# Fitting a minibinder to a HEAT repeat protein

A lone tryptophan stands out at this site on a HEAT repeat domain-containing protein from Actinomycetes, set among leucines on a largely helical surface.

Target sequence: MAVNEELDNLSSKELHDRAVRLAARRGDVKYLWQLLTRIPAAEAAAGNLGESEADIKYVLPLLDDYIHAGDGAVAEQLRPFYLDYLLQHSE

The starting minibinder, 68 residues long: NPESKEERERRERREELKEWIRLQIEIVEAFIRAAENDEDADSEEGRRRLREAKRWLKFFKKLLERLN

Predicted complex (target, then binder):
């Protein structure tokens, strides 16, 4: 059983890299889809954004405000999902 | 001309935004690779998810290019 305290000392980026790499090795489509749909990208992209320059100019300020709302809220939202996955599938 | 506090803050926010976008691209690319090899790849739901993920990938790459 992996030690929660060891993983909890890792940065959110390191947890991201490990969880995504593990999911990729496992071919874990469901987990990767859950990551995409649970993160702020889905909220920022909720308008079914196209590829036009107008859509890009519209989205960047909204995304910037979302990412910087709260003190690191985005990173904290995903840490439990990365941790649970790594603990459950660390073999 | 020395960089103002506001200019530094704008630059730092832009770099944070770029890093966040890079992380999303990594997730989307991993998803696409996994989904294309999945047994449900040819189902209607699987095809829909792949189309959406590919659109997100192109969109995020364009966002990143604009910020560079």
């Amino acid at each position: 059983m992996a030690v929660n305290e060891e993983l909890d000392n890792l940065s959110s980026k390191e947890l991201h890299d490990r969880a995504v790499r593990l999911a990729a090795r496992r071919g874990d489509v469901k987990y990767l889809w859950q990551l995409l749909t649970r993160i702020p990208a889905a909220e920022a992209a909720a308008g079914n954004l196209g590829e036009s320059e107008a859509d890009i100019k519209y989205v960047l300020p909204l995304l910037d405000d979302y990412i910087h709302a709260g003190d690191g809220a985005v990173a904290e939202q995903l840490r439990p999902f990365y941790l649970d996955y790594l603990l459950q599938h660390s073999e | 001309n020395p960089e103002s506090k506001e200019e530094r803050e704008r630059r730092e926010r832009r770099e944070e935004l770029k890093e966040w976008i890079r992380l999303q691209i990594e997730i989307v690319e991993a998803f696409i690779r996994a989904a294309e090899n999945d047994e449900d790849a040819d189902s209607e739901e699987g095809r829909r998810r792949l189309r959406e993920a590919k659109r997100w990938l192109k969109f995020f790459k364009k966002l990143l290019e604009r910020l560079n």

All structures and binding changes here were predicted by computer, not measured in an experiment.

At the start, the binder's first helix laid L17, W20, I27 and F31 against hydrophobic target residues. Its second helix placed W56 on target L36 and reached target glutamates with K58 and R66. A script chose each candidate's swaps and applied them to the current lead, the best design so far. Swaps were carried forward only if the candidate improved on it.

1. With A34Q + R66K, the target was predicted to be held far more weakly. Binder A34 had rested against target G27, while R66 formed a salt bridge with target E53. The candidate could not be placed reliably, so its contacts were unknown, though glutamine may have been too bulky for the alanine's spot.

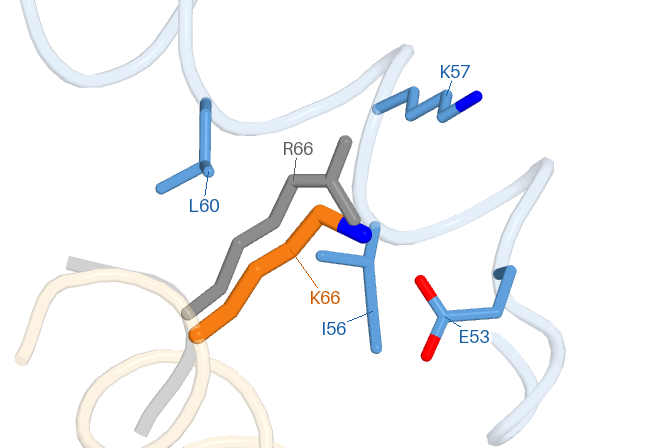
R66K, overlaid on the earlier pose, with the old side chain gray, the new one orange, and target E53, I56, K57 and L60 blue. In every panel, a dashed line is a polar contact in that particular model; some don't hold up in repeat predictions, and the text doesn't count them.

2. Under I27F + R49Y, the modelled interface became much weaker. Binder I27 had nestled among target H16, L35 and L36, and R49 had leaned on target W33. No trustworthy pose emerged. An aromatic ring might have crowded either position, but the swaps were not tested separately.

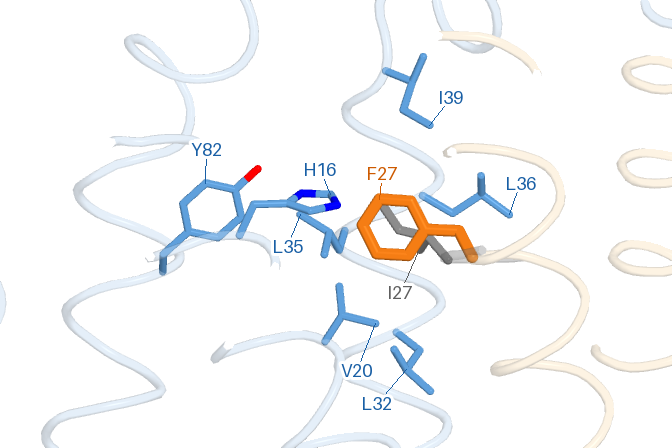
I27F among target H16, L32, L35 and L36.

3. By the model's reckoning, K58Y + R66K bound about as well as the current lead. Both second-helix positions gave up their salt bridges, to target E51 and E53, although K66 still touched target L60. Those charge pairs therefore looked dispensable, and A34Q became the likelier cause of candidate 1's decline.

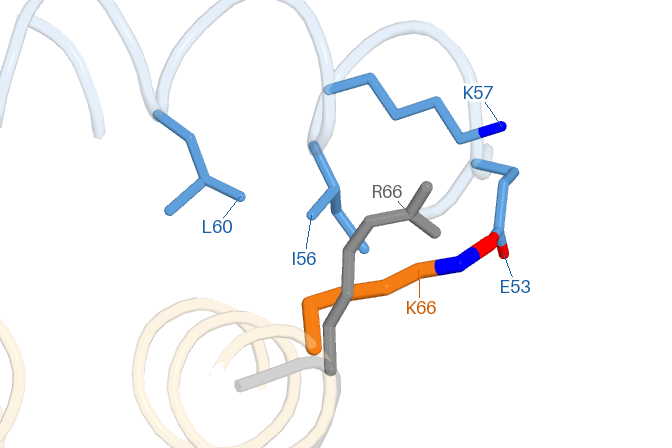
R66K beside target E53, I56, K57 and L60.

4. With E16R + L23Q present, the binder's predicted hold stayed about level. In the first helix, R16 kept the hydrogen bond to target H68 despite the reversed charge, and Q23 lay against target H16 as leucine had. Binder E19 gained a salt bridge to target K13, with no net benefit.

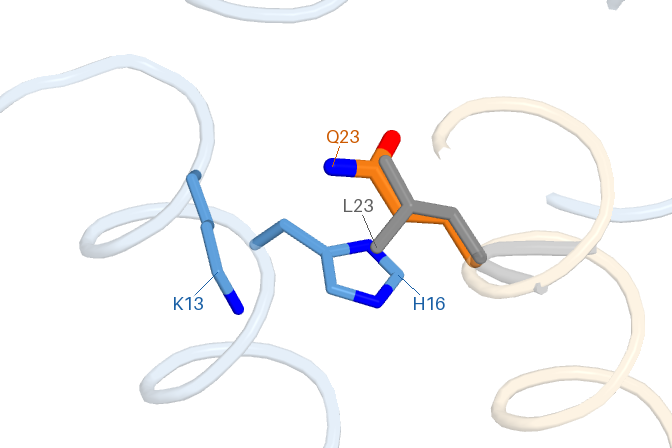
L23Q next to target K13 and H16.

5. Once Q24L + E26A went in, the target was expected to be held far more loosely. Binder Q24 had only grazed target I39, whereas E26 had hydrogen-bonded to target H16. Alanine cannot make that side-chain bond, a plausible cost, but there was no dependable pose to check.

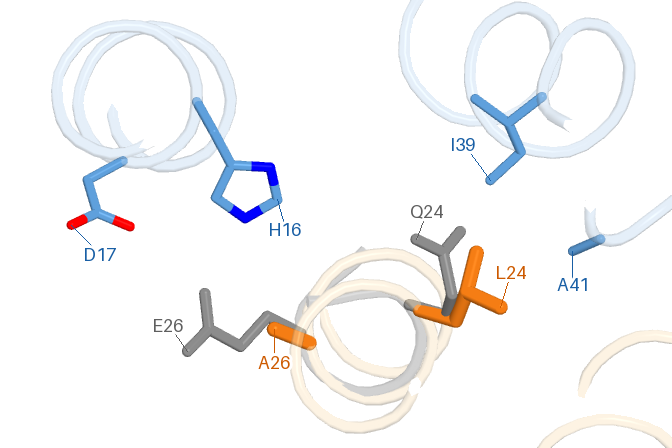
Q24L + E26A, overlaid on the earlier pose, with target H16, D17, I39 and A41.

6. Under E16Y + K62N, the computed interface weakened. Binder Y16 lay against target I67 and H68 but lost the hydrogen bond to the latter, and binder L17 slipped off I67. Binder K62 had bonded to the backbone of target E51, while the shorter N62 merely brushed target I56. Either missing bond could have mattered.

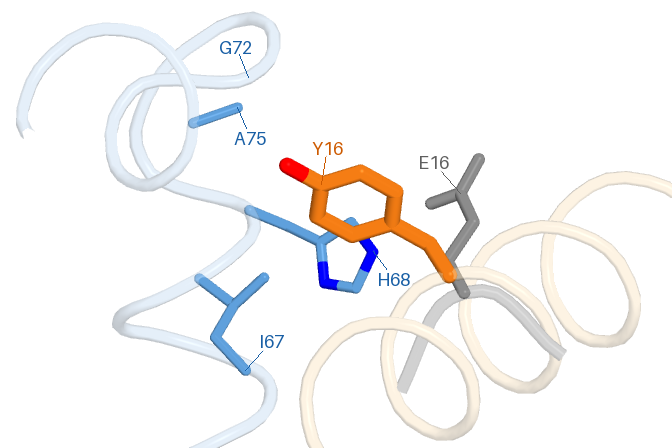
E16Y near target I67 and H68.

7. The model judged A30S + R55S a far weaker binder than the current lead. Binder S30 still touched target L32, and position 55 lost only a glancing contact with target L49. These contacts did not explain so large a drop, although serine generally favors helices less than alanine or arginine does.

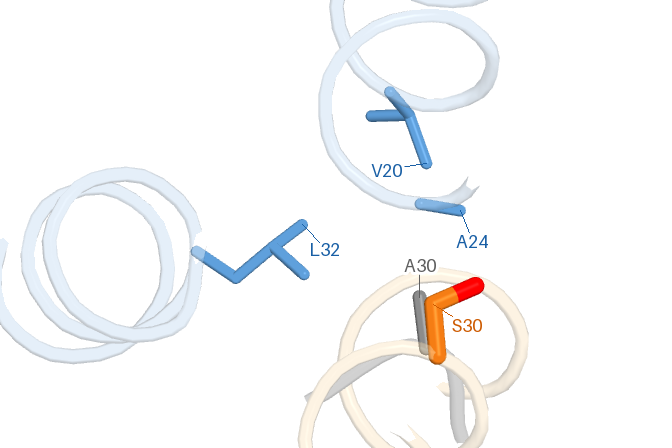
A30S with target V20, A24 and L32.

8. With W56Y + K62R in place, the predicted hold tightened, and this candidate became the current lead. Where binder W56 had met only target L36, tyrosine also reached A42, A45 and A46, suggesting that the smaller ring fitted this alanine-rich patch better. Binder R62 preserved the bond to target E51's backbone, and F60 gained contact with target I39. Neither swap could claim sole credit.

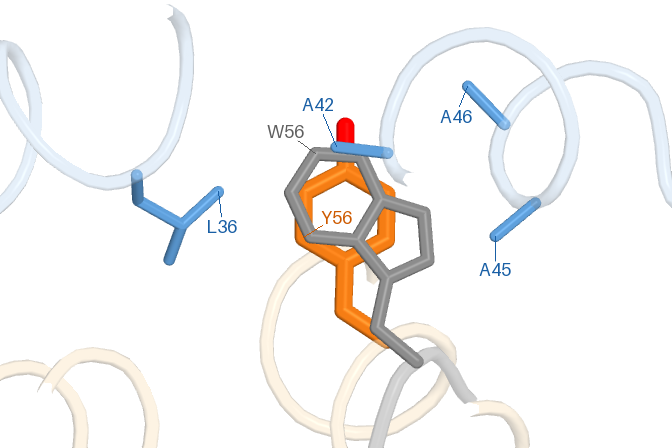
W56Y beside target L36, A42, A45 and A46.

9. Given K5P + I27L, the target was predicted to be held about as tightly. Binder position 5 stayed clear of the interface. L27 kept isoleucine's partners and added target V20, while binder E26 lost its bond to target H16 and binder L23 gained a backbone hydrogen bond with that histidine. A similarly sized aliphatic side chain seemed acceptable at 27.

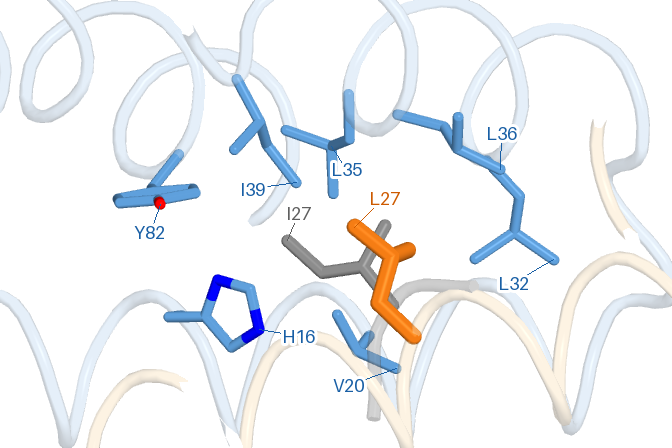
I27L among target H16, V20, L35 and L36.

10. Under E16D + F60Y, the modelled interface became neither clearly stronger nor weaker. Binder D16 retained the hydrogen bond to target H68. Y60 left phenylalanine's partners, target I39 and A41, and only skimmed A42. Binder K58 and R62 settled against target E51, perhaps compensating.

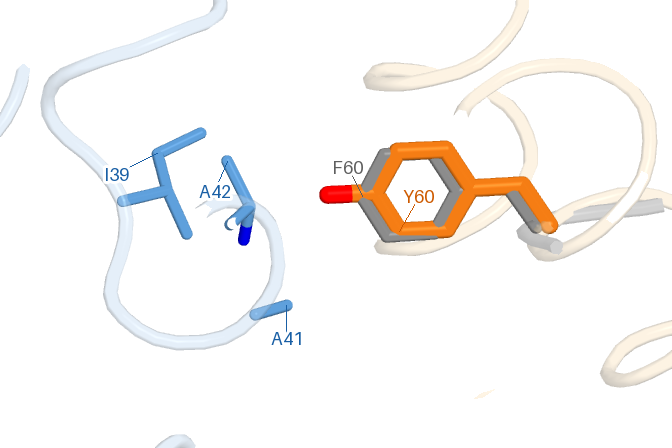
F60Y near target I39, A41 and A42.

11. By the model's estimate, Y56S + F60M bound far more weakly than the current lead. Serine kept just a faint touch on target A46, and methionine made no lasting contact in place of those with target I39 and A41. Removing both rings probably stripped the second helix of much of its hydrophobic footing.

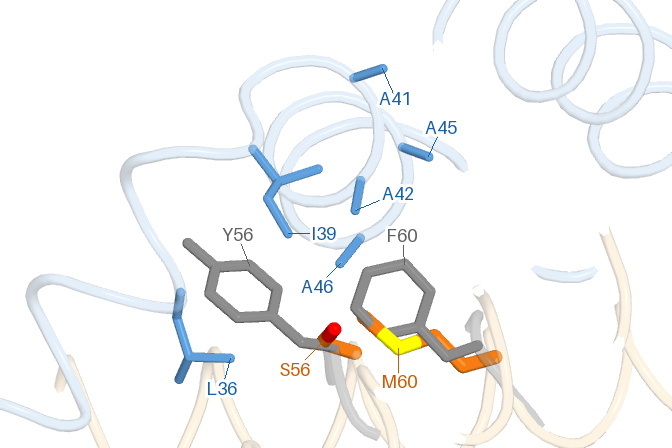
Y56S + F60M with target L36, I39, A41, A42, A45 and A46.

12. With E52D + Y56F present, the computed hold loosened. The shorter binder D52 scarcely reached target W33, on which glutamate had rested. F56 left target L36, A42 and A45 to sit against E43 and A46, and binder F60 shifted too. Tyrosine's hydroxyl may have helped position the ring, though no hydrogen bond was identified for it.

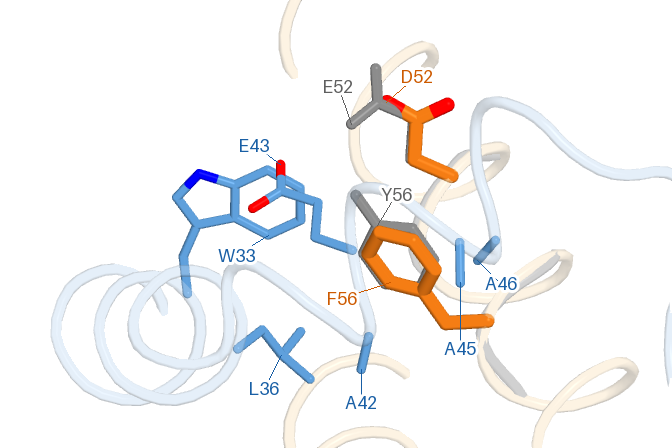
E52D + Y56F with target W33, L36, A42, E43, A45 and A46.

13. After R13W + L23Y, the target was expected to be held much more weakly. Binder W13 touched target D64 and H68 but could not replace arginine's salt bridge to D64. Y23 added target K13 to its contact with H16, while binder E16, L17 and Y56 each lost some packing. The missing charge or the extra bulk could have been responsible.

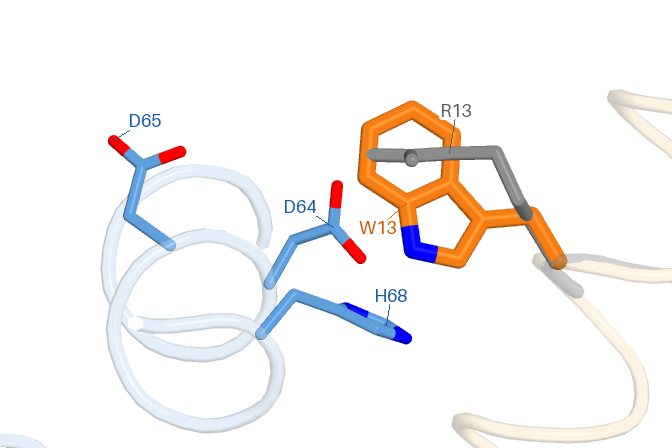
R13W beside target D64, D65 and H68.

14. Under E19D + E26N, the predicted interface grew weaker. Binder N26 kept the bond to target H16 and removed a negative charge near target D17, which would ordinarily help. D19 lost a marginal touch on target K13, and binder F60 left target A41. Such small changes offered no clear explanation, though both new residues are poorer helix formers than glutamate.

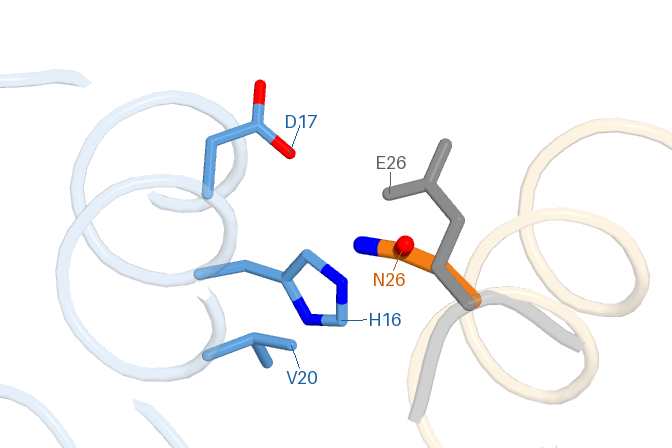
E26N near target H16, D17 and V20.

15. The model rated W20M + A30F a much weaker binder than the current lead. Binder W20 had spanned target I39, P40, L63 and I67, and A30 had sat against target L32. The candidate's placement was too uncertain to read. Methionine may have underfilled the broad patch, or phenylalanine overfilled the small space.

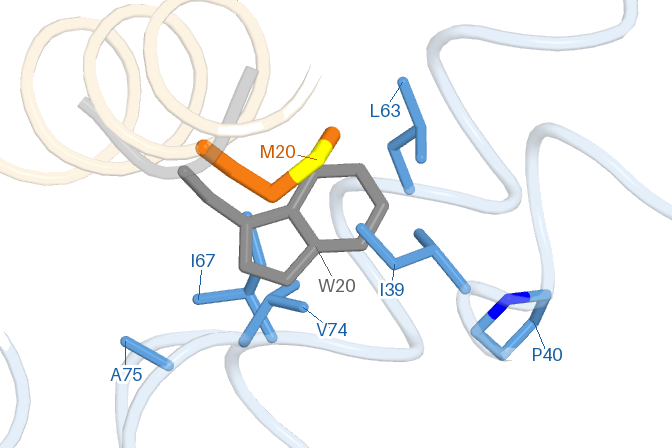
W20M among target I39, P40, L63 and I67.

16. With E52I + R66Q in place, the predicted hold tightened, making this the current lead. Binder I52 still met target W33, now with a nonpolar side chain suited to an aromatic ring. Q66 gave up the salt bridge to target E53 but stayed against I56, K57 and L60, without arginine's positive charge beside K57. Better hydrophobic contact, less repulsion or both may have helped.

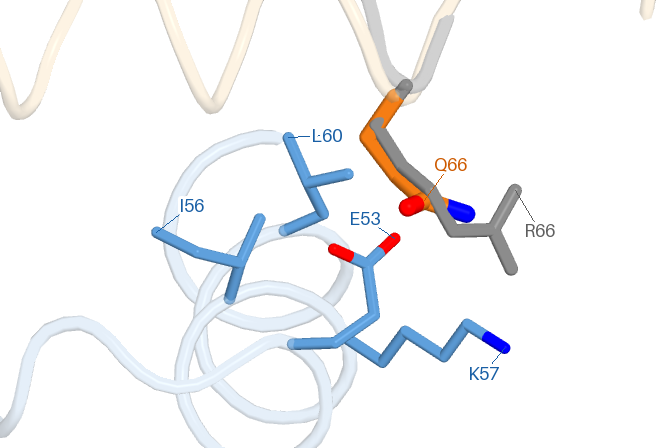
R66Q beside target E53, I56, K57 and L60.

17. With E19D + Y56W, the target was predicted to be held far more weakly. The restored tryptophan touched only target L36, abandoning A42, E43 and A46, and binder D19 lost target K13. This fitted a preference for tyrosine at 56, but E19D had also appeared in candidate 14 and may have shared the blame.

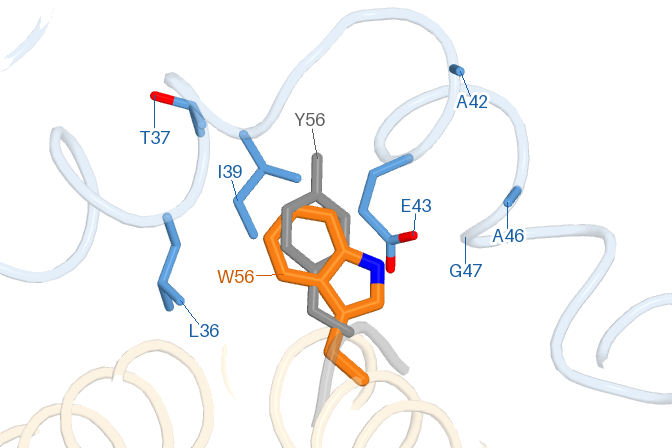
Y56W with target L36, A42, E43 and A46.

The best design overall was candidate 16, which carried W56Y + K62R + E52I + R66Q and was predicted to bind far better than the start.

Final sequence: NPESKEERERRERREELKEWIRLQIEIVEAFIRAAENDEDADSEEGRRRLRIAKRYLKFFKRLLEQLN

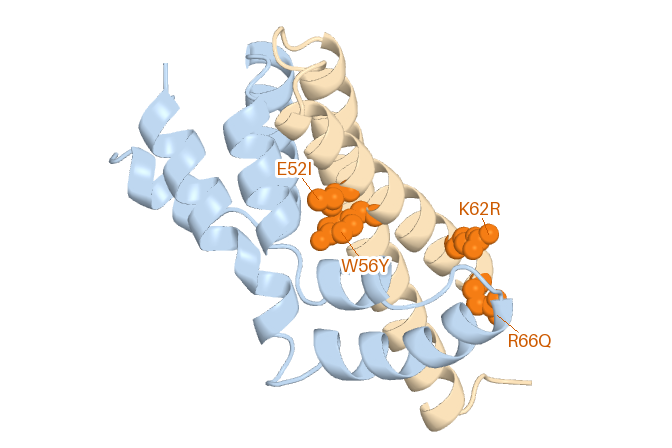
The final complex, with the target pale blue, the binder pale orange and the changed side chains as orange spheres.

The predictions favored a hydrophobic face shared between the binder's helices. On the first, L17 and the broad W20 covered target L63 and I67, an aliphatic residue at 27 met target L35 and L36, and F31 lay against target L32 and W33. On the second, they favored tyrosine at 56 over the target's alanine patch, with aromatic F59 and F60 alongside and isoleucine at 52 against target W33.

Around that face, the favored polar residues were R13 opposite target D64 and D65, hydrogen-bonding side chains at 16 and 26 for the target's histidines, a long side chain at 62 to reach target E51's backbone, and neutral glutamine at 66 beside target K57.

Because the swaps came in pairs, the cautions remain inferences. The predictions argued against bulk at binder positions 27, 30 and 34, shrinking W20, replacing R13 or Y56, and putting short polar residues into the helices at 19, 30, 52 or 62.